Target, Peptidase M15A C-terminal domain-containing protein from Gammaproteobacteria: MLALKDNTVKIPNGIALMFAMTVVDQIYEANGVETTVITSCQDGKHSLTSLHYAGQAFDVRTWTLPKGVSPKEIVRQIRAKLNIHFDVVLESDHIHVEFQPRYSE

Starting nanobody binder, numbered sequentially along its chain: QVQLQESGGGLVQPGGSLRLSCAASGSNFIILYEGWYRQAPGKQRELVAAITSGGDTNYADSVKGRFTISRDNAKNTVYLQMNSLKPEDTAVYYCTAWIRDYERDYWGQGTQVTVSS

Computed backbone of the complex, before any changes:
């Protein structure tokens, strides 16, 4: 299930980003993580041009992944489900997901 | 100018069913993501169900197995079939769509669903 790190996390109402959160949650659950923790969204301190402030990005905690589950493999599964509409980036302690839709030629 | 109009809300007894519809009006646009949110009094608005242009669906945990989202592309209409309704499903239900051509979310005005004996 999805959870927020705490009540400082500000979730936007955008349907594309919320769909992405549910996809991440499904993949986490399939890999043995009962609770998918969203650690940042519109909240926190980010670069001035960050898509977090525009409500088009979120971060999800990776240290809850079981031993033997590769964060790189999780990122691959997320990218496959979200297609080219999203950028998915593995950071040191989280996965960053942002909605930047691209359309095929 | 895109407008989203919900319909199908109402009063229903626990265990009953309702089907919500959301018709998108306007011309020459492509919807990439759409779905349903709900908001109960004193609570934050929450996602209920989402569907992509490719037909992929996702649901909130609280409604999985009871609610089904579907789409009629010819009518530009999305549906939410709500079965086995519970009092905690009582809320205003809003449909929403991300439209590629305008690169923004659109929202309906909402339809009330009340589950009460």
């Amino acid at each position: 299930m999805l959870a927020l790190k705490d009540n400082t996390v500000k979730i936007p109402n955008g349907i594309a980003l919320m769909f992405a959160m549910t996809v991440v949650d499904q993949i986490y659950e399939a890999n043995g993580v009962e609770t998918t923790v969203i650690t940042s969204c519109q909240d926190g301190k980010h670069s001035l041009t960050s898509l977090h402030y525009a409500g088009q990005a979120f971060d999800v905690r990776t240290w809850t992944l079981p031993k033997g589950v590769s964060p790189k493999e999780i990122v691959r599964q997320i990218r496959a489900k979200l297609n080219i509409h999203f950028d998915v980036v593995l950071e040191s302690d989280h996965i960053h997901v942002e909605f930047q839709p691209r359309y095929s030629e | 100018q895109v407008q989203l109009q919900e319909s199908g809300g109402g009063l229903v007894q626990p265990g009953g069913s309702l089907r919500l519809s959301c018709a998108a009006s306007g011309s020459n646009f492509i919807i990439l993501y759409e779905g349903w949110y709900r908001q109960a009094p004193g609570k934050q608005r929450e996602l209920v169900a989402a569907i992509t242009s490719g037909g992929d669906t996702n649901y909130a945990d609280s409604v999985k197995g009871r609610f089904t989202i579907s789409r009629d592309n010819a009518k530009n209409t999305v549906y939410l079939q709500m079965n086995s309704l519970k009092p905690e499903d009582t809320a205003v239900y809003y449909c929403t769509a991300w439209i590629r051509d305008y690169e923004r979310d659109y929202w309906g005005q909402g339809t009330q669903v009340t589950v009460s004996s």

All structures and binding changes here come from a model's prediction of the interface, not from measurement.

## Mutant 1

Q: What does N58→V, in the binder's CDR2, do to predicted binding?

A: It makes a better predicted binder and is carried forward. Asparagine lies against target helix residues F19 and T22 and hydrogen-bonds to T22 and Q26. Valine gives up the bonds but keeps the packing, which suggests that nonpolar contact beside F19 matters more than these polar links.

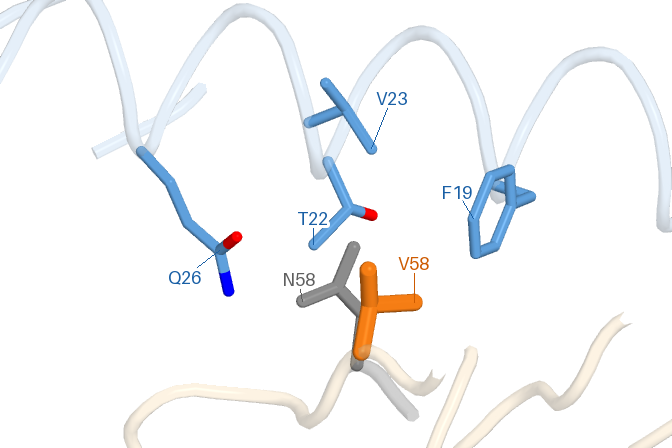
N58→V beside target F19, T22, V23 and Q26, with the old side chain gray, the new one orange and target residues blue. Throughout, dashed lines are the polar contacts of just the one model drawn; a bond that most other predictions lack is treated as absent in the text.

## Mutant 2

Q: How does Y33→H/Y59→H/A97→K, one replacement in each CDR, fare?

A: It ranks about level with the best design so far and is not kept. Histidine at 33 reproduces tyrosine's contacts with target I15, A16, F19, F86 and F99, and its hydrogen bond to N83. Binder positions 59 and 97 are peripheral before and after.

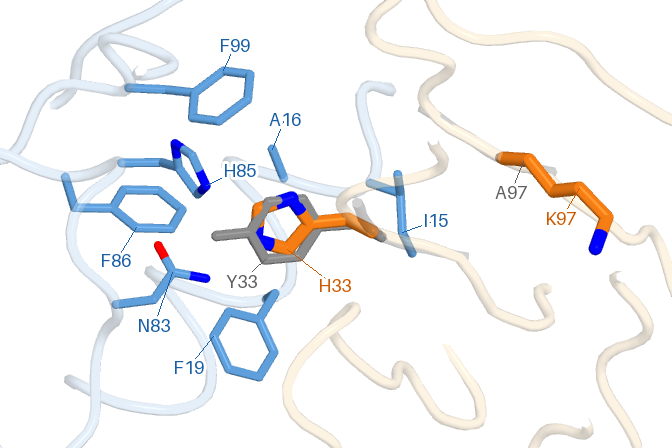
Y33→H/A97→K with target I15, A16, F19, N83, F86 and F99.

## Mutant 3

Q: What follows from shortening a CDR3 acid with E103→D?

A: Predicted binding is essentially unchanged, so glutamate stays. Aspartate still hydrogen-bonds to target Y103 but no longer rests against it, a loss that appears to cost little.

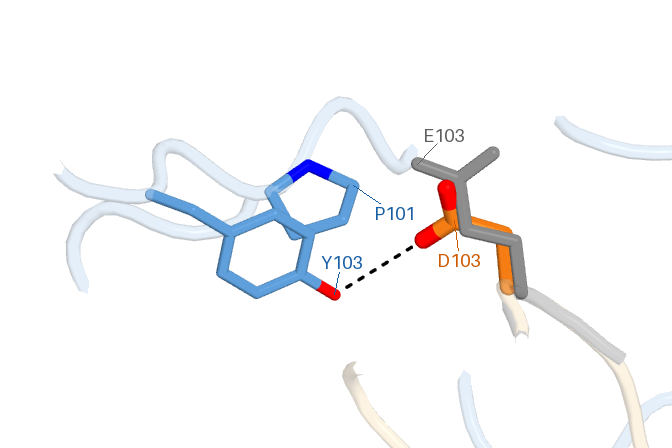
The binder's E103→D near target P101 and Y103.

## Mutant 4

Q: How does the design respond to Y33→V in CDR1?

A: It ranks much the same, and tyrosine is retained. Valine touches target I15, A16 and F19 but loses F86, F99 and the bond to N83. Binder Y37 gains contact with target I15, and binder W98 with target P101, which may compensate.

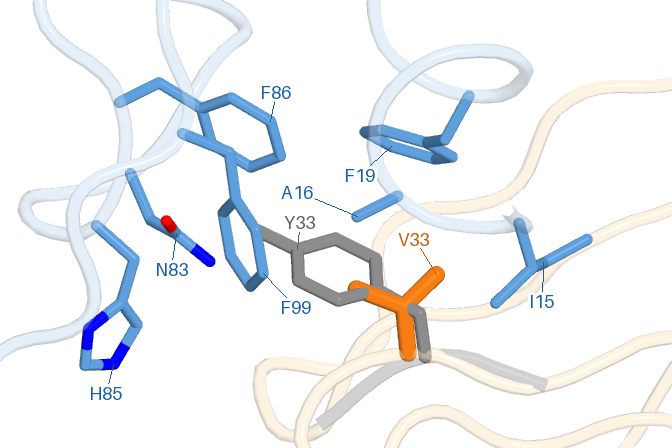
Y33→V among target I15, A16, F19, N83, F86 and F99.

## Mutant 5

Q: What is the effect of G35→T, also in CDR1?

A: The mutant is predicted to bind far worse and is dropped. Glycine only grazes target I15, and with threonine the binder cannot be placed reliably. There may be no room for a side chain here, though no dependable contacts are available to confirm it.

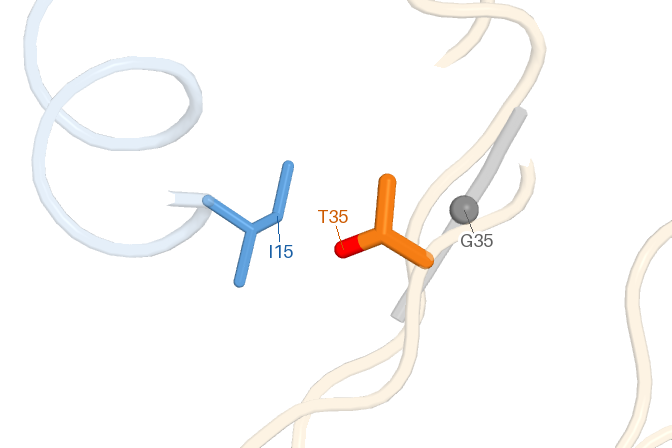
G35→T next to target I15.

## Mutant 6

Q: Where does V58→K/Y59→I/T96→S, spanning CDR2 and CDR3, rank?

A: It ranks far worse and is discarded. Lysine keeps target F19 and T22, reaches V23 and hydrogen-bonds to Q26. However, serine, lacking threonine's methyl group, nearly loses target I15, and position 59 loses its faint contact. Weaker packing at I15 or a charge beside F19 could be responsible, but neither is tested alone.

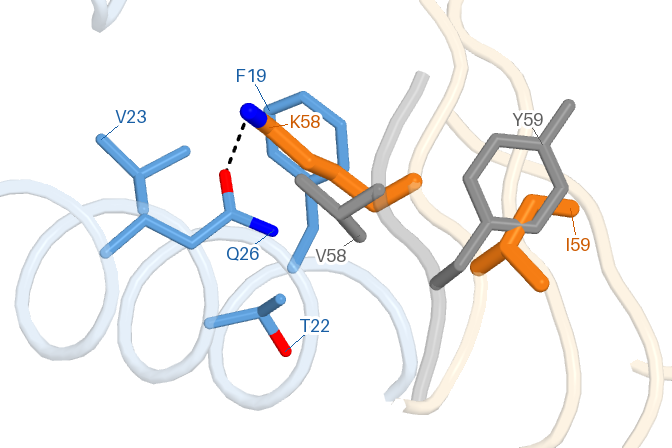
V58→K/Y59→I with target F19, T22, V23 and Q26.

## Mutant 7

Q: What happens with W98→Y in CDR3?

A: It is neither a better nor a poorer predicted binder, and is not adopted. Tyrosine meets target F99 as tryptophan does, so a single ring seems sufficient. Binder Y37 meanwhile trades its hydrogen bond to the target's G14 backbone for contact with I15.

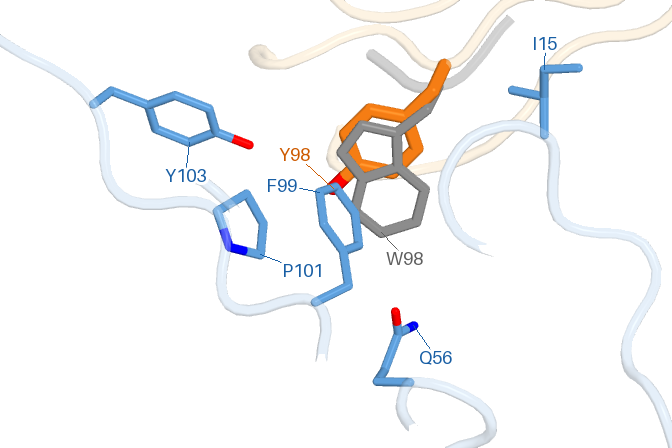
W98→Y with target I15, Q56, F99, P101 and Y103.

## Mutant 8

Q: And what happens with W98→F?

A: This mutant ranks better and becomes the best design so far. Phenylalanine contacts target P101 as well as F99, and binder R100 gains a backbone hydrogen bond with target Y103. Since tyrosine brings no gain, the site seems to prefer a compact ring with no polar group.

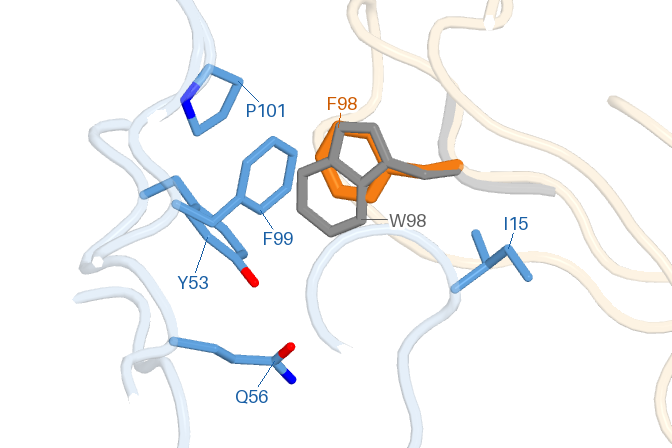
W98→F with target I15, Y53, Q56, F99 and P101.

## Mutant 9

Q: How does L32→I/R100→L/D101→T, in CDR1 and CDR3, compare?

A: It is predicted to bind better, and all three replacements are carried forward. Isoleucine keeps target H85 and adds F99, which binder Y33 releases. Leucine lies along target P101, R102 and Y103, where arginine engages just Y103, while binder position 101 stays marginal. Binder I30 gains target Y103, and binder E103 moves from there to target H52. Broader nonpolar coverage of the loop plausibly helps, but no single replacement can be credited.

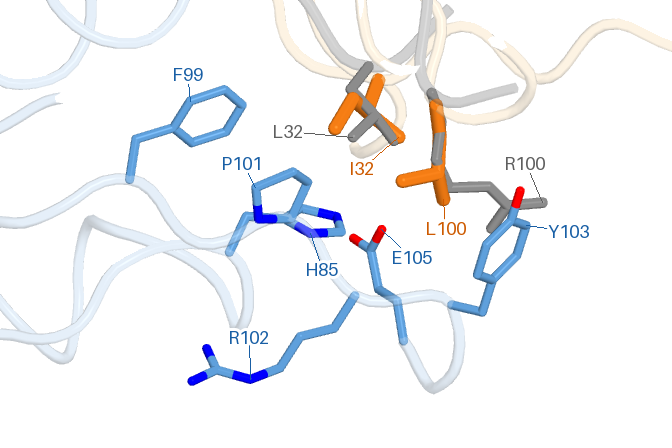
L32→I/R100→L with target H85, F99, P101, R102 and Y103.

## Mutant 10

Q: What does I32→L/T101→E/E103→Q do in the same two loops?

A: It gives a poorer predicted binder and is set aside. Leucine keeps target H85 but cedes F99 to binder Y33. Glutamine loses the packing and backbone hydrogen bond with target H52, and binder I30 leaves target Y103. The new glutamate hardly reaches the target. Any of these changes could contribute.

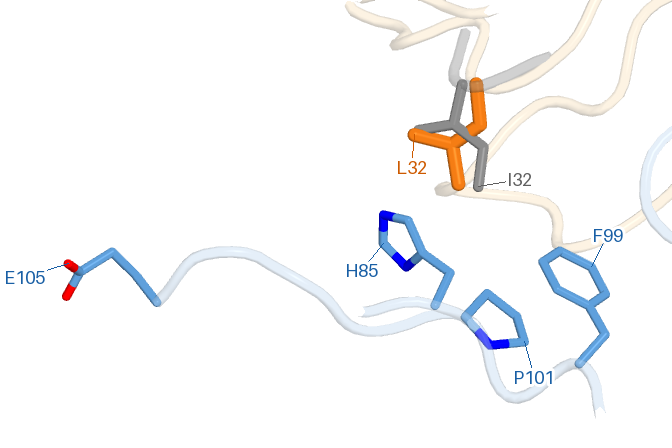
I32→L near target H85, F99, P101 and E105.

## Mutant 11

Q: What comes of E34→F/G35→Y/D105→E, in CDR1 and CDR3?

A: The mutant ranks far worse and is not kept. The binder sits differently, with its Y35 on target M18 and T22 and its F34 making no lasting contact. Its E105 meets target M1 and L2, close to the like charge of D25. As with threonine, bulk at 35 may disrupt the fit over target I15, although the other replacements could share the blame.

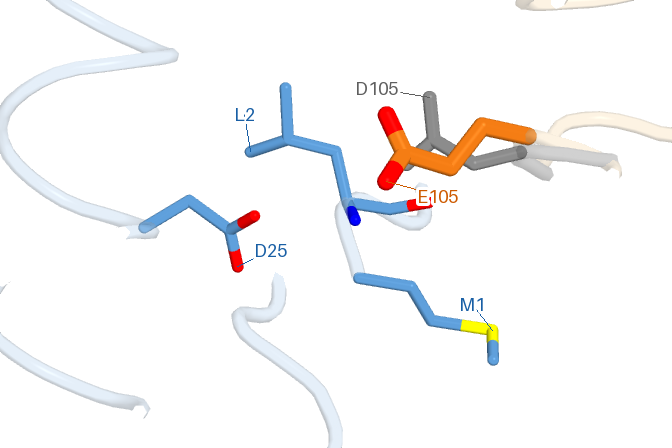
D105→E near target M1, L2 and D25, with the old binder laid onto the new arrangement.

## Mutant 12

Q: How does Y33→I/V58→Q/E103→L, touching all three CDRs, perform?

A: Predicted binding holds about steady, and the best design so far stands. Isoleucine covers target I15, A16 and F19, giving up H85, F86 and N83. Glutamine keeps target F19 and T22, adding V23 and a hydrogen bond to Q26. Leucine exchanges target H52 for P101 and a backbone hydrogen bond with H46. Gains and losses may cancel.

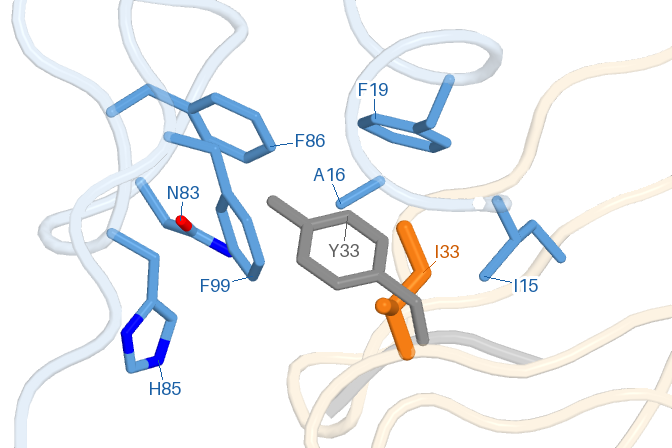
Y33→I among target I15, A16, F19, N83, H85 and F86.

## Mutant 13

Q: What is the result of removing a CDR3 charge with R104→S?

A: The ranking hardly moves, and arginine stays. It only brushes target L51, and serine makes no consistent contact, so little seems to depend on this side chain.

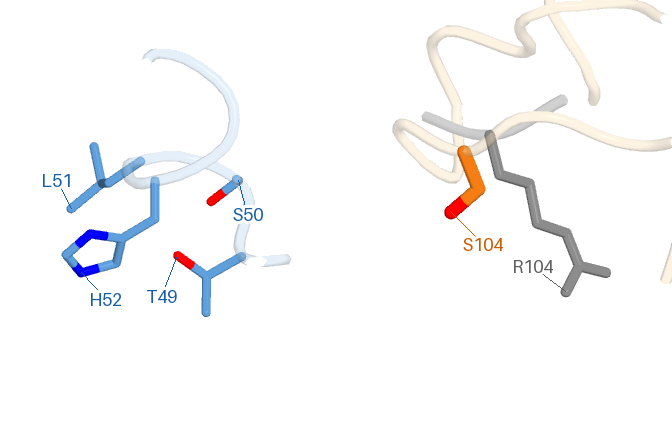
R104→S near target T49, S50, L51 and H52.

## Mutant 14

Q: Where does Y33→M/E103→H/D105→L, in CDR1 and CDR3, leave the design?

A: It is a far poorer predicted binder and is rejected. No trustworthy complex emerges, so contacts cannot explain the drop. Binder positions 33 and 103 tolerate other replacements, which casts some suspicion on D105, at the edge of target N13, G14, I15 and Y53, but it is not changed alone.

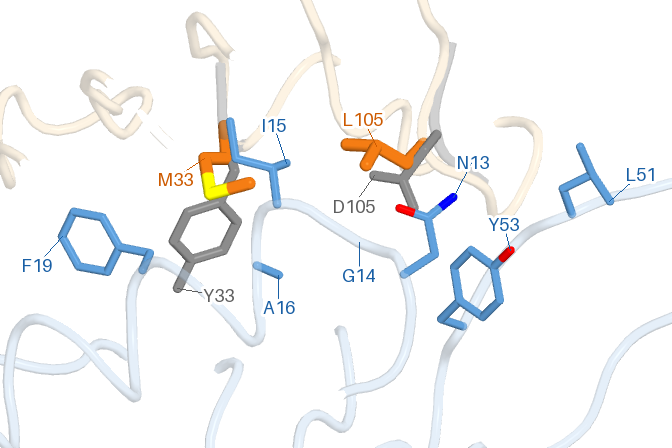
Y33→M/D105→L laid onto the earlier design's arrangement, with target N13, G14, I15, A16, F19 and Y53.

## Mutant 15

Q: How does V58→N/L100→K/E103→Q, in CDR2 and CDR3, fare?

A: It is predicted to bind far worse and is dropped. Its placement is too uncertain to read new contacts. The replacements remove the nonpolar side chains facing target F19 and P101, along with the glutamate at target H52, so several footholds may weaken together.

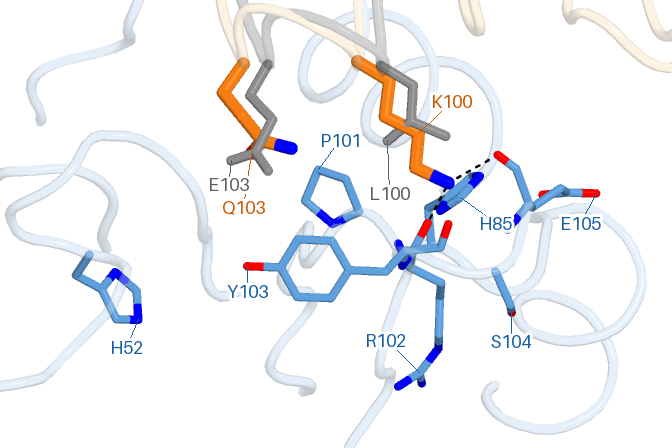
L100→K/E103→Q with target H52, H85, P101, R102 and Y103.

## Mutant 16

Q: What does trimming a CDR3 side chain with I99→V do?

A: The mutant ranks about the same and is not taken up. Neither residue makes sustained contact with the target, which fits the lack of effect.

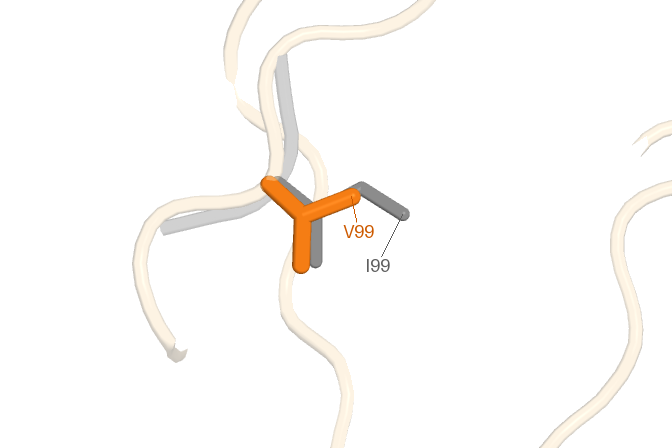
I99→V, with no target residue near enough to draw.

## Mutant 17

Q: What happens when I32→L/V58→N/L100→R restores a starting residue in each CDR?

A: The design ranks far worse, so none is kept. Leucine loses target F99, and arginine only skims the target loop around R102 and Y103. Asparagine keeps its packing and hydrogen-bonds to target T22, and binder E103 bonds to target Y103 again. These polar links apparently cannot make up for the lost nonpolar contact.

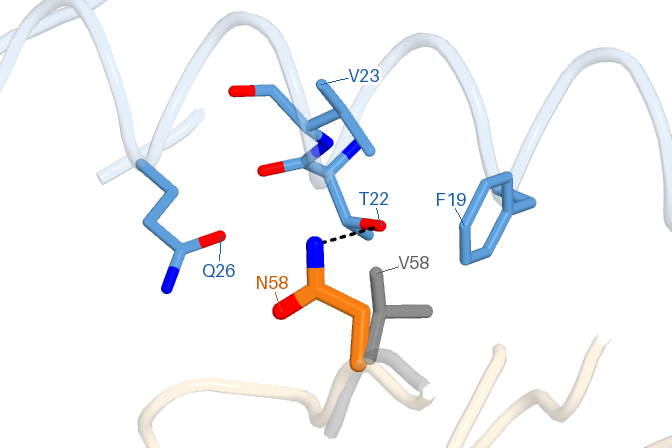
V58→N beside target F19, T22, V23 and Q26.

## What the target wants

The best design overall is mutant 9, which carries L32→I/N58→V/W98→F/R100→L/D101→T and is predicted to bind far better than the start.

Its sequence: QVQLQESGGGLVQPGGSLRLSCAASGSNFIIIYEGWYRQAPGKQRELVAAITSGGDTVYADSVKGRFTISRDNAKNTVYLQMNSLKPEDTAVYYCTAFILTYERDYWGQGTQVTVSS

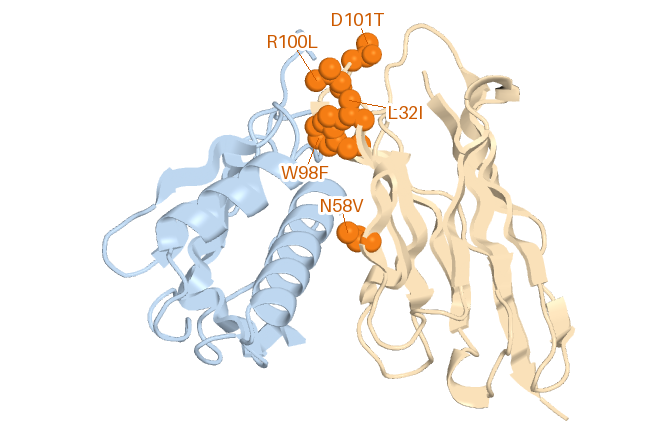
The whole final complex, with the target pale blue, the binder pale orange and side chains that differ from the start as orange spheres.

The predictions favor compact nonpolar side chains on two target surfaces. On the helix from I15 to T22, they favor valine at binder position 58, alongside binder Y37, L47, A50, T52 and T96. On target H85 and the stretch from F99 to Y103, they favor phenylalanine at binder position 98, with isoleucine at 32 and leucine at 100. The choices at 58 and 98 rest on single replacements, those at 32 and 100 only on combinations.

Binder position 33 bridges these surfaces and accepts tyrosine, histidine or valine. Binder E103 reaches target H52 but does not appear indispensable, and positions 99 and 104 seem to matter little.

The predictions disfavor replacing glycine at binder position 35. Less certainly, since the evidence comes from combined replacements, they disfavor long positive side chains at 58 or 100 and changes to binder T96 or D105. On this target, they give no reason to trade close nonpolar packing for extra hydrogen bonds.